# Reading a minibinder's interface with a hemerythrin-like domain

The starting design is a 63-residue minibinder that lays two helices against its target, a hemerythrin-like metal-binding domain-containing protein from Desulfobacter.

Target sequence: MTNIIEWDKKYSVDVPELDECQKQLMDMFNTLIEMKTSKADAKDVANLITEINEFSKIFFSKEEKLLGSKGYPDLDIHSKAHRRFIKKALGLRREIAEDVDNLAIEDIVELQNWLITHFESTDIMFIPFLRLHRYVDECENKK

Starting binder sequence: MSEEERKFIEEGIEILEEFLEMLEIMIERHAEDGDKEGVERARRVKNAEAPEHLKAIAEEAEQ

All structures and outcomes here are computed predictions, and none has been tested experimentally.

The binder's first helix runs along a largely nonpolar helical face of the target, with F8 near the target's Y135, and I15, F19 and M22 spread over the stretch from M125 to Y135. Binder residues M26 and H30 reach a target loop made up of Y72, P73 and D74. The second helix meets that loop through R41 and V45, then returns toward the target's C-terminus through H53, I57, E59 and E60.

Each step edits the current lead, the best design so far, and is judged against it.

## The target loop around D74

Step 1 is M26R, in the binder's first helix, where methionine rests against the target's Y72, P73 and D74. The modelled interface deteriorates sharply. Arginine forms a salt bridge with D74 and reaches the target's M125, but lets go of Y72 and P73, while the binder's M22 loses the target's F129. The charge pair probably cannot repay the lost nonpolar contact, and M26 stays.

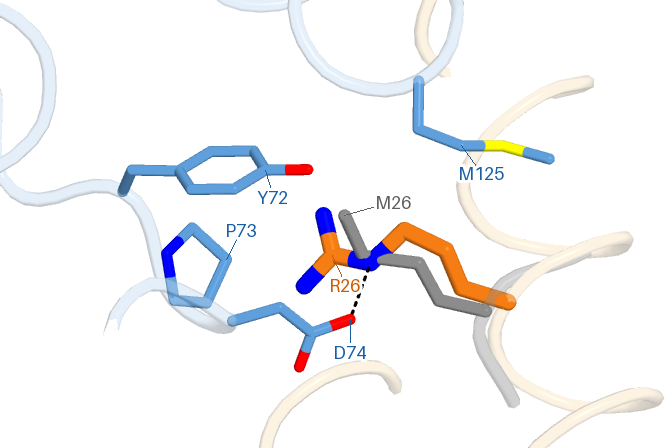
M26R, with the old side chain in gray, the new one in orange, and target residues Y72, P73, D74 and M125 in blue. Dashes in these pictures mark polar contacts in a single prediction; the discussion ignores those that don't recur across predictions.

Step 2, M26W, puts a large aromatic group in place of the same loop-contacting methionine. This is predicted to be harmful. Tryptophan touches the target's Y72, D74 and M125 but misses P73. A broad, rigid ring may follow the loop's contour less well than a slim, flexible chain, so the starting design remains the current lead.

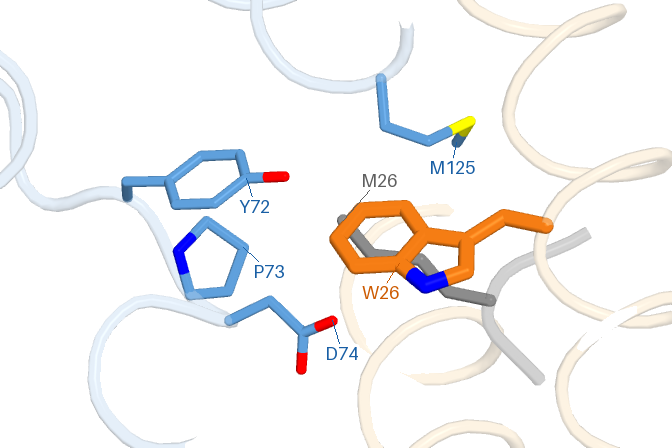
M26W beside the target's Y72, P73, D74 and M125.

## The helical face around L132

In step 3, H53I replaces a second-helix histidine that lies on the target's L132 and V136. The modelled interface improves, and the edit enters the current lead. Isoleucine keeps both partners and adds Y135. Nearby, the binder's V45 meets the target's F129, and the binder's E49 touches L132 and hydrogen-bonds to H133. A branched hydrocarbon likely suits this greasy patch better than a polar ring does.

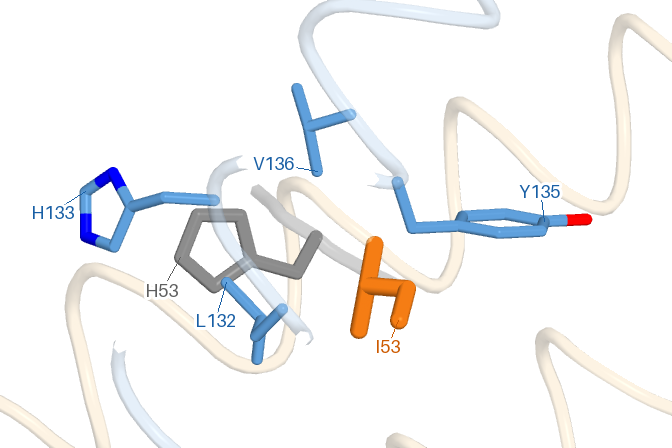
H53I among the target's L132, H133, Y135 and V136.

## Polar and exposed edges

Step 4 makes H30K, at a binder histidine that both leans on the target's D74 and hydrogen-bonds to it. The edit is predicted to be harmful and is dropped. Lysine makes a salt bridge with D74, but histidine's close fit is gone, as is the bridge from the binder's R41 to D74. The lysine may simply compete with R41 for the same carboxylate.

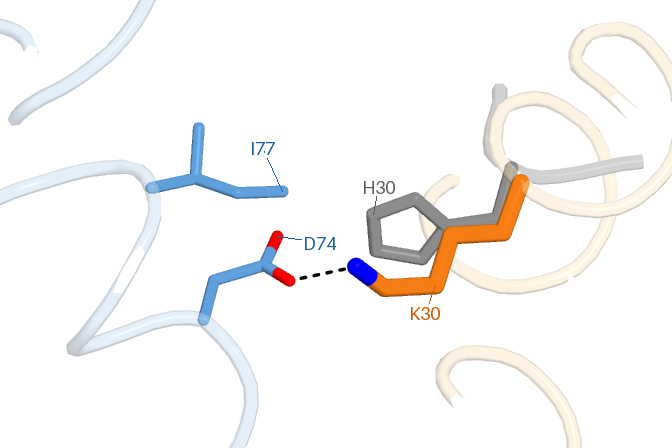
H30K near the target's D74 and I77.

Step 5, E18D, shortens a first-helix glutamate that touches the target's P128 and forms a salt bridge with R131. The prediction is that this is helpful, so D18 joins I53 in the current lead. Aspartate keeps P128 and gives up the bridge. The contacts do not explain the gain, though they suggest that this charge pair is dispensable.

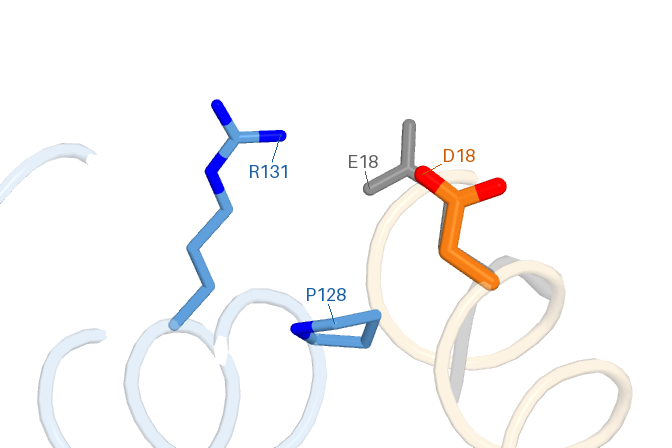
E18D with the target's P128 and R131.

Step 6 is F8K. The binder's phenylalanine lies across the target's Y135, E138, C139 and K142, with a backbone hydrogen bond to Y135. The modelled interface is about as good as before. Lysine retains the Y135 interactions and trades the others for a salt bridge with E138. This edge seems to accept either an aromatic cover or a complementary charge, and the current lead keeps F8.

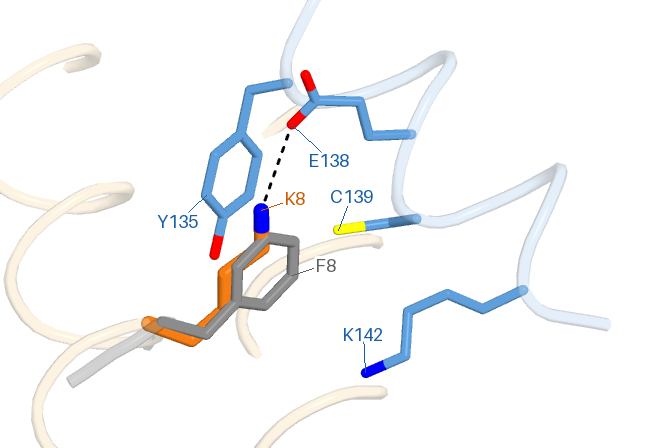
F8K against the target's Y135, E138, C139 and K142.

## The first helix along the helical face

In step 7, E11G removes a binder side chain that only grazes the target's Y135. The modelled interface deteriorates, and E11 is kept. Glycine has no lasting contact with the target, but there was little to lose. A likelier cause is glycine's backbone flexibility, which tends to destabilize helices.

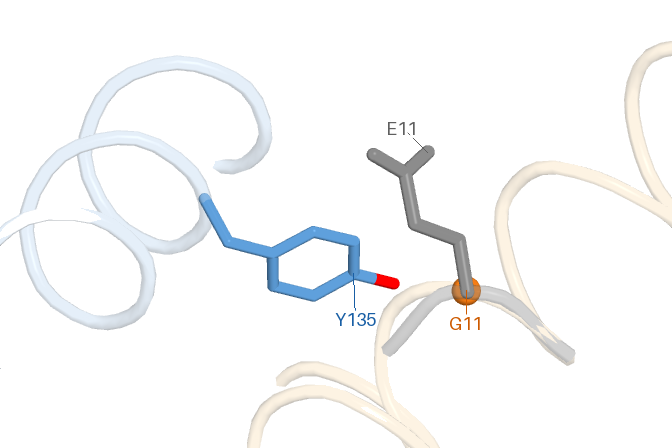
E11G next to the target's Y135.

Step 8 makes F19L, where the binder's aromatic ring sits among the target's P128, F129 and L132. This is predicted to be very harmful, and the edit is discarded. Leucine reaches the same residues, yet the binder's M22 loses the target's F129 and the binder's I53 loses V136. The ring's size and flat shape probably seat the surrounding interface in a way leucine cannot. An unchanged set of neighbors need not mean an equally good fit.

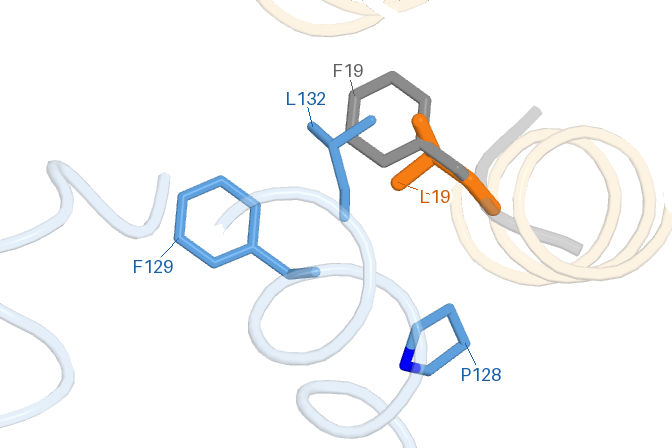
F19L among the target's P128, F129 and L132.

Step 9, R29A, trims a binder arginine that in the current lead only brushes the target's S121 and M125. The edit is predicted to be harmless, but offers no gain and is not adopted. Alanine makes no consistent target contact. The arginine apparently contributes little, and alanine is well suited to a helix.

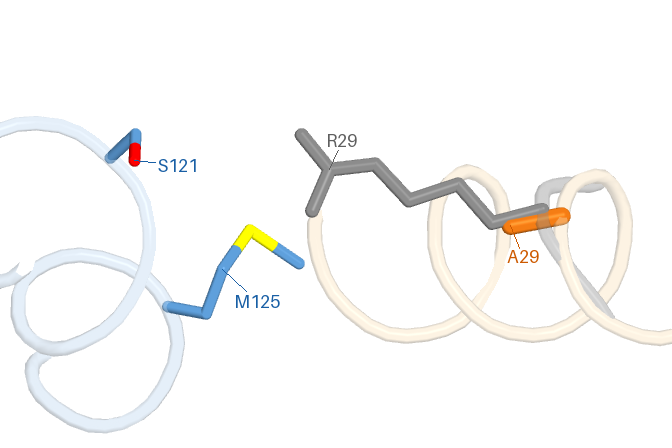
R29A near the target's S121 and M125.

## The second helix and the D74 loop

Step 10 is E49S, at a binder glutamate that rests on the target's L132. The modelled interface deteriorates greatly, so E49 stays. Serine holds no steady contact with the target, and along the same helix V45 loses the target's F129 and I53 loses Y135. Serine is probably too short to span the gap, leaving the second helix less well seated.

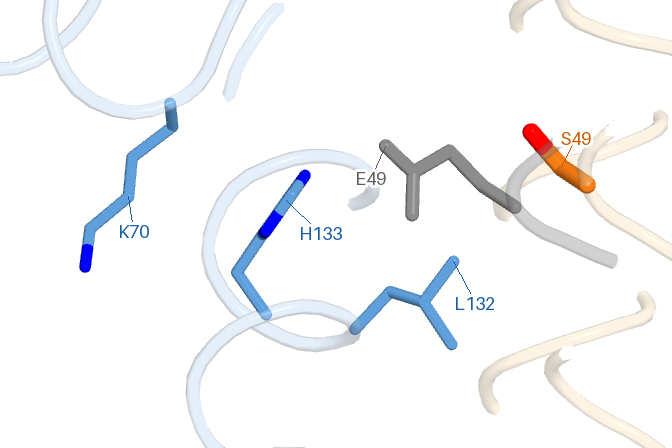
E49S with the target's K70, L132 and H133.

Step 11 combines M26F and E59D. The binder's M26 contacts the target's Y72, P73 and D74, while its E59 forms a salt bridge with the target's K143. Together the edits are predicted to be harmful, and neither is kept. Phenylalanine retains the loop contacts and adds M125, and aspartate preserves the bridge. However, the binder's F19 loses the target's P128, and its K55 comes near the like-charged K143. A bulky ring at 26 may again be awkward, but the two effects cannot be separated.

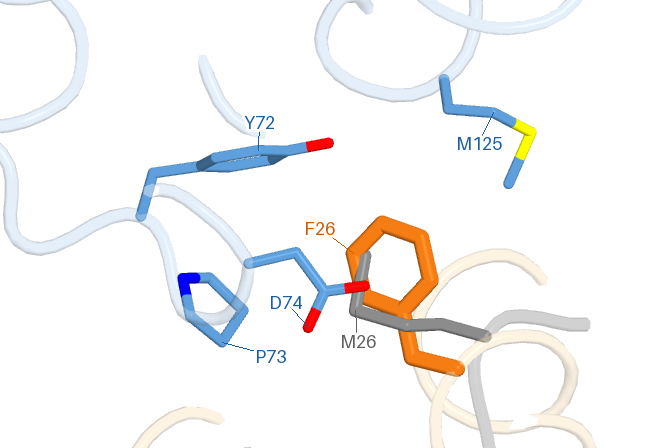
M26F beside the target's Y72, P73, D74 and M125.

## The target's C-terminal residues

Step 12, E59Q, removes the binder charge that pairs with the target's K143. The modelled interface neither improves nor deteriorates appreciably, and E59 remains. Glutamine loses the bridge and finds no regular partner. Salt bridges at an exposed chain end compete with water, which may be why this one matters so little.

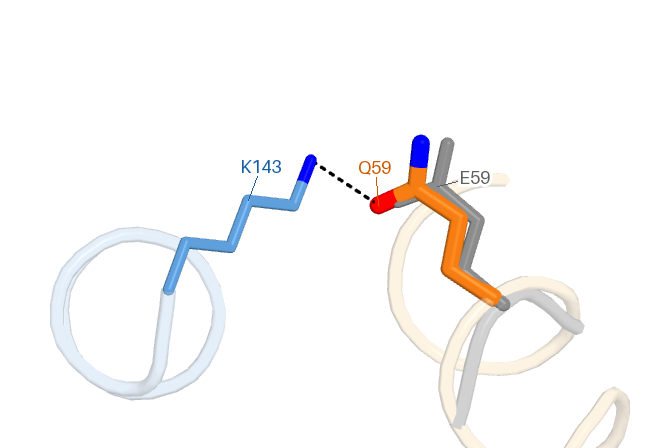
E59Q near the target's K143.

## Between P128 and Y135

Step 13 makes F19T, replacing the binder ring that contacts the target's P128, F129 and L132. The predicted harm is large, and F19 is retained. Threonine hydrogen-bonds to the backbone of P128 but gives up the nonpolar contacts, and the binder's R41 loses its bridge to the target's D74. As with leucine, a smaller side chain seems unable to fill this site, and a hydrogen bond does not compensate.

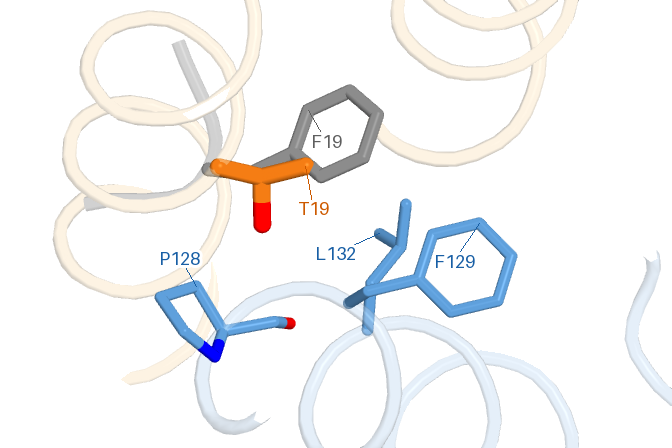
F19T among the target's P128, F129 and L132.

Step 14 pairs E11Q with I57W. The binder's E11 skims the target's Y135, and its I57 sits against the same tyrosine. The modelled interface deteriorates severely, and both edits are left behind. Glutamine still only skims Y135, while tryptophan touches both Y135 and L132. The binder's D18, V45 and I53 lose the target's P128, F129 and Y135, respectively. Crowding by tryptophan is a plausible cause, though neither edit is tested alone.

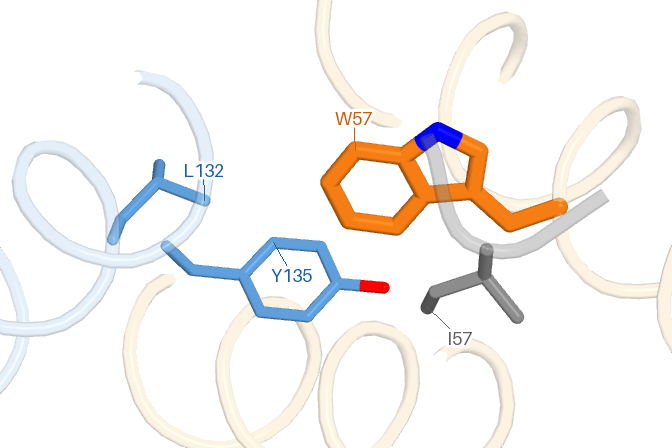
I57W against the target's L132 and Y135.

## Around H133 and Y135

Step 15 brings L23I and E49D. The binder's L23 has only slight contact with the target's P73, and its E49 lies on L132. The pair is predicted to be helpful, and both pass into the current lead. Isoleucine remains marginal at P73. Aspartate keeps L132 and hydrogen-bonds to the target's H133, while the binder's E52 gains contact with V136. Aspartate may hold its polar group at a better distance from H133, but the gain belongs to the two edits together.

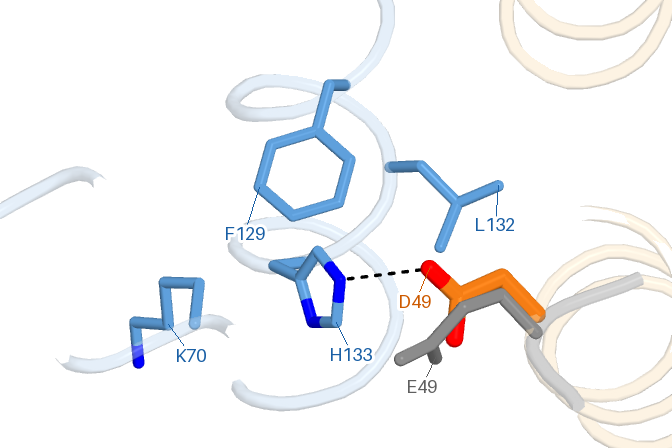
E49D with the target's K70, F129, L132 and H133.

In step 16, E11K reverses the charge of a binder residue that lightly touches the target's Y135. This is predicted to be harmless, with no benefit, and the current lead is unchanged. Lysine makes only glancing contact with the target's Y135 and E138. Read alongside the glycine result, this suggests that helix support matters more here than charge.

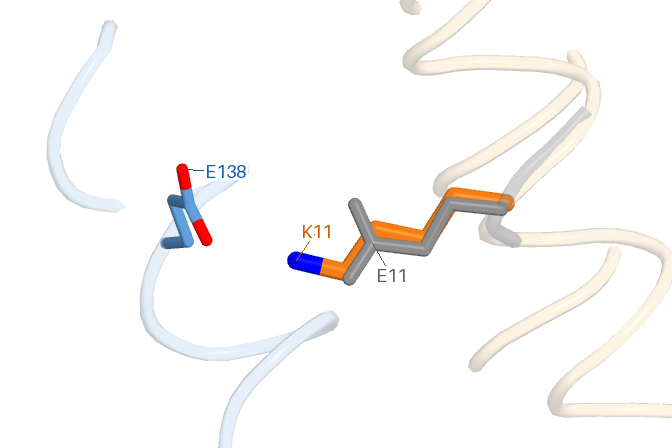
E11K near the target's E138.

Step 17 is D49N, at the binder aspartate that contacts the target's L132 and hydrogen-bonds to H133. The modelled interface holds roughly level, so D49 stays. Asparagine preserves both interactions. Because it is similar in size but neutral, reach and hydrogen bonding appear to count for more than negative charge.

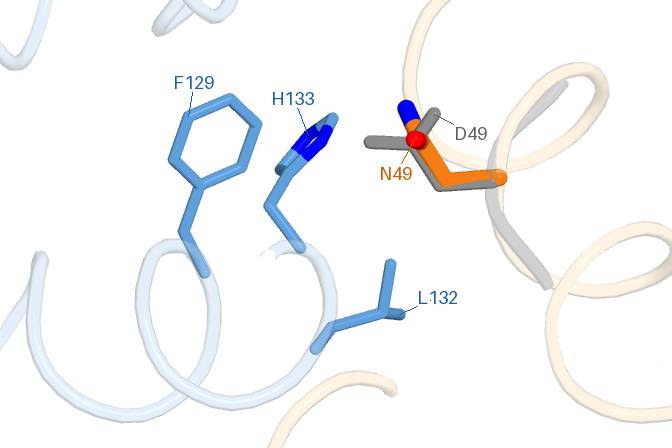
D49N with the target's F129, L132 and H133.

## From Y135 to K142

Step 18 combines F8K with E52T. The binder's F8 covers the target's Y135, E138, C139 and K142, and its E52 touches V136. The pair is predicted to be harmless but no better, and is not carried forward. Lysine again keeps Y135 and bridges to E138, this time close to the like-charged K142, while threonine maintains the V136 contact. Both positions seem fairly tolerant, in line with F8K alone.

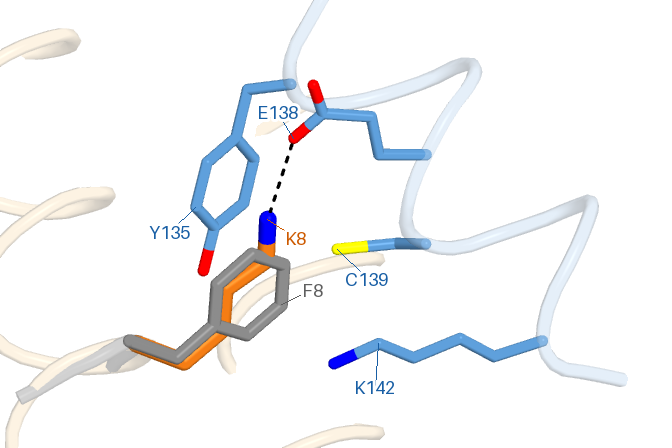
F8K, made together with E52T, against the target's Y135, E138, C139 and K142.

Step 19 makes I57A and E60L. The binder's I57 rests on the target's Y135, while its E60 touches C139 and forms a salt bridge with K142. The modelled interface deteriorates, and both edits are set aside. Alanine hardly reaches Y135. Leucine lies against K142 but loses the bridge and C139. Either the thinner nonpolar contact or the missing charge pair could be responsible.

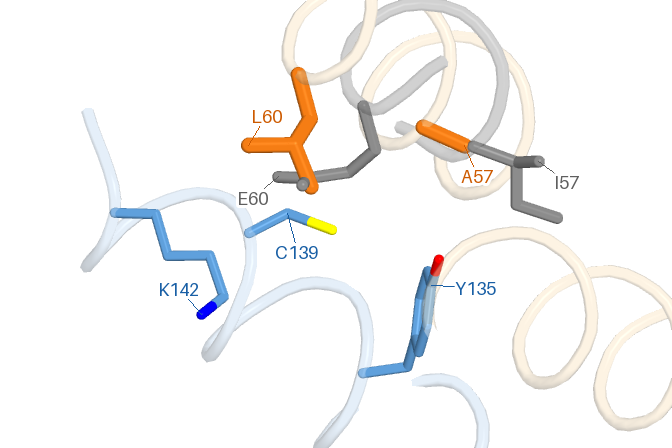
I57A and E60L with the target's Y135, C139 and K142.

## The whole interface

The best design overall is the one from step 15, carrying E18D, L23I, E49D and H53I. Its interface is confidently modelled and is predicted to be far better than that of the starting design.

Final binder sequence: MSEEERKFIEEGIEILEDFLEMIEIMIERHAEDGDKEGVERARRVKNADAPEILKAIAEEAEQ

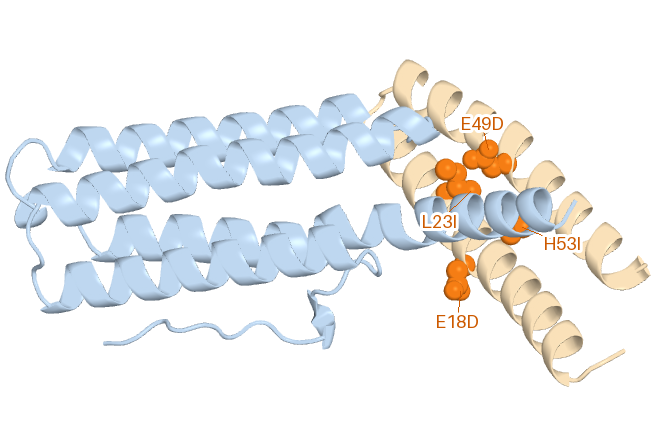
The final complex, with the target in pale blue, the binder in pale orange, and side chains that differ from the start as orange spheres.

The predictions favor a binder that closely covers the target's nonpolar face at P128, F129, L132, Y135 and V136. Binder position 19 wants phenylalanine over leucine or threonine, and position 53 wants isoleucine over histidine. I15, M22, I25 and V45 extend the nonpolar contact but are untested. Isoleucine is the safest choice at 57, although its alternatives appear only in paired edits.

At the target's loop, the favored arrangement is a flexible methionine at binder position 26, with H30 and R41 engaging D74. Position 49 does well with aspartate or asparagine, which can touch the target's L132 and hydrogen-bond to H133, and position 18 prefers aspartate to glutamate. Binder positions 8, 11, 29 and 59 allow some freedom, as 52 appears to, while E60 is prudent to keep.

The predictions argue against shrinking binder positions 19 or 49 too far, putting glycine in the helix at 11, or adding bulk at 26 and probably 57. They also discourage giving up a close fit for a salt bridge to the target's D74.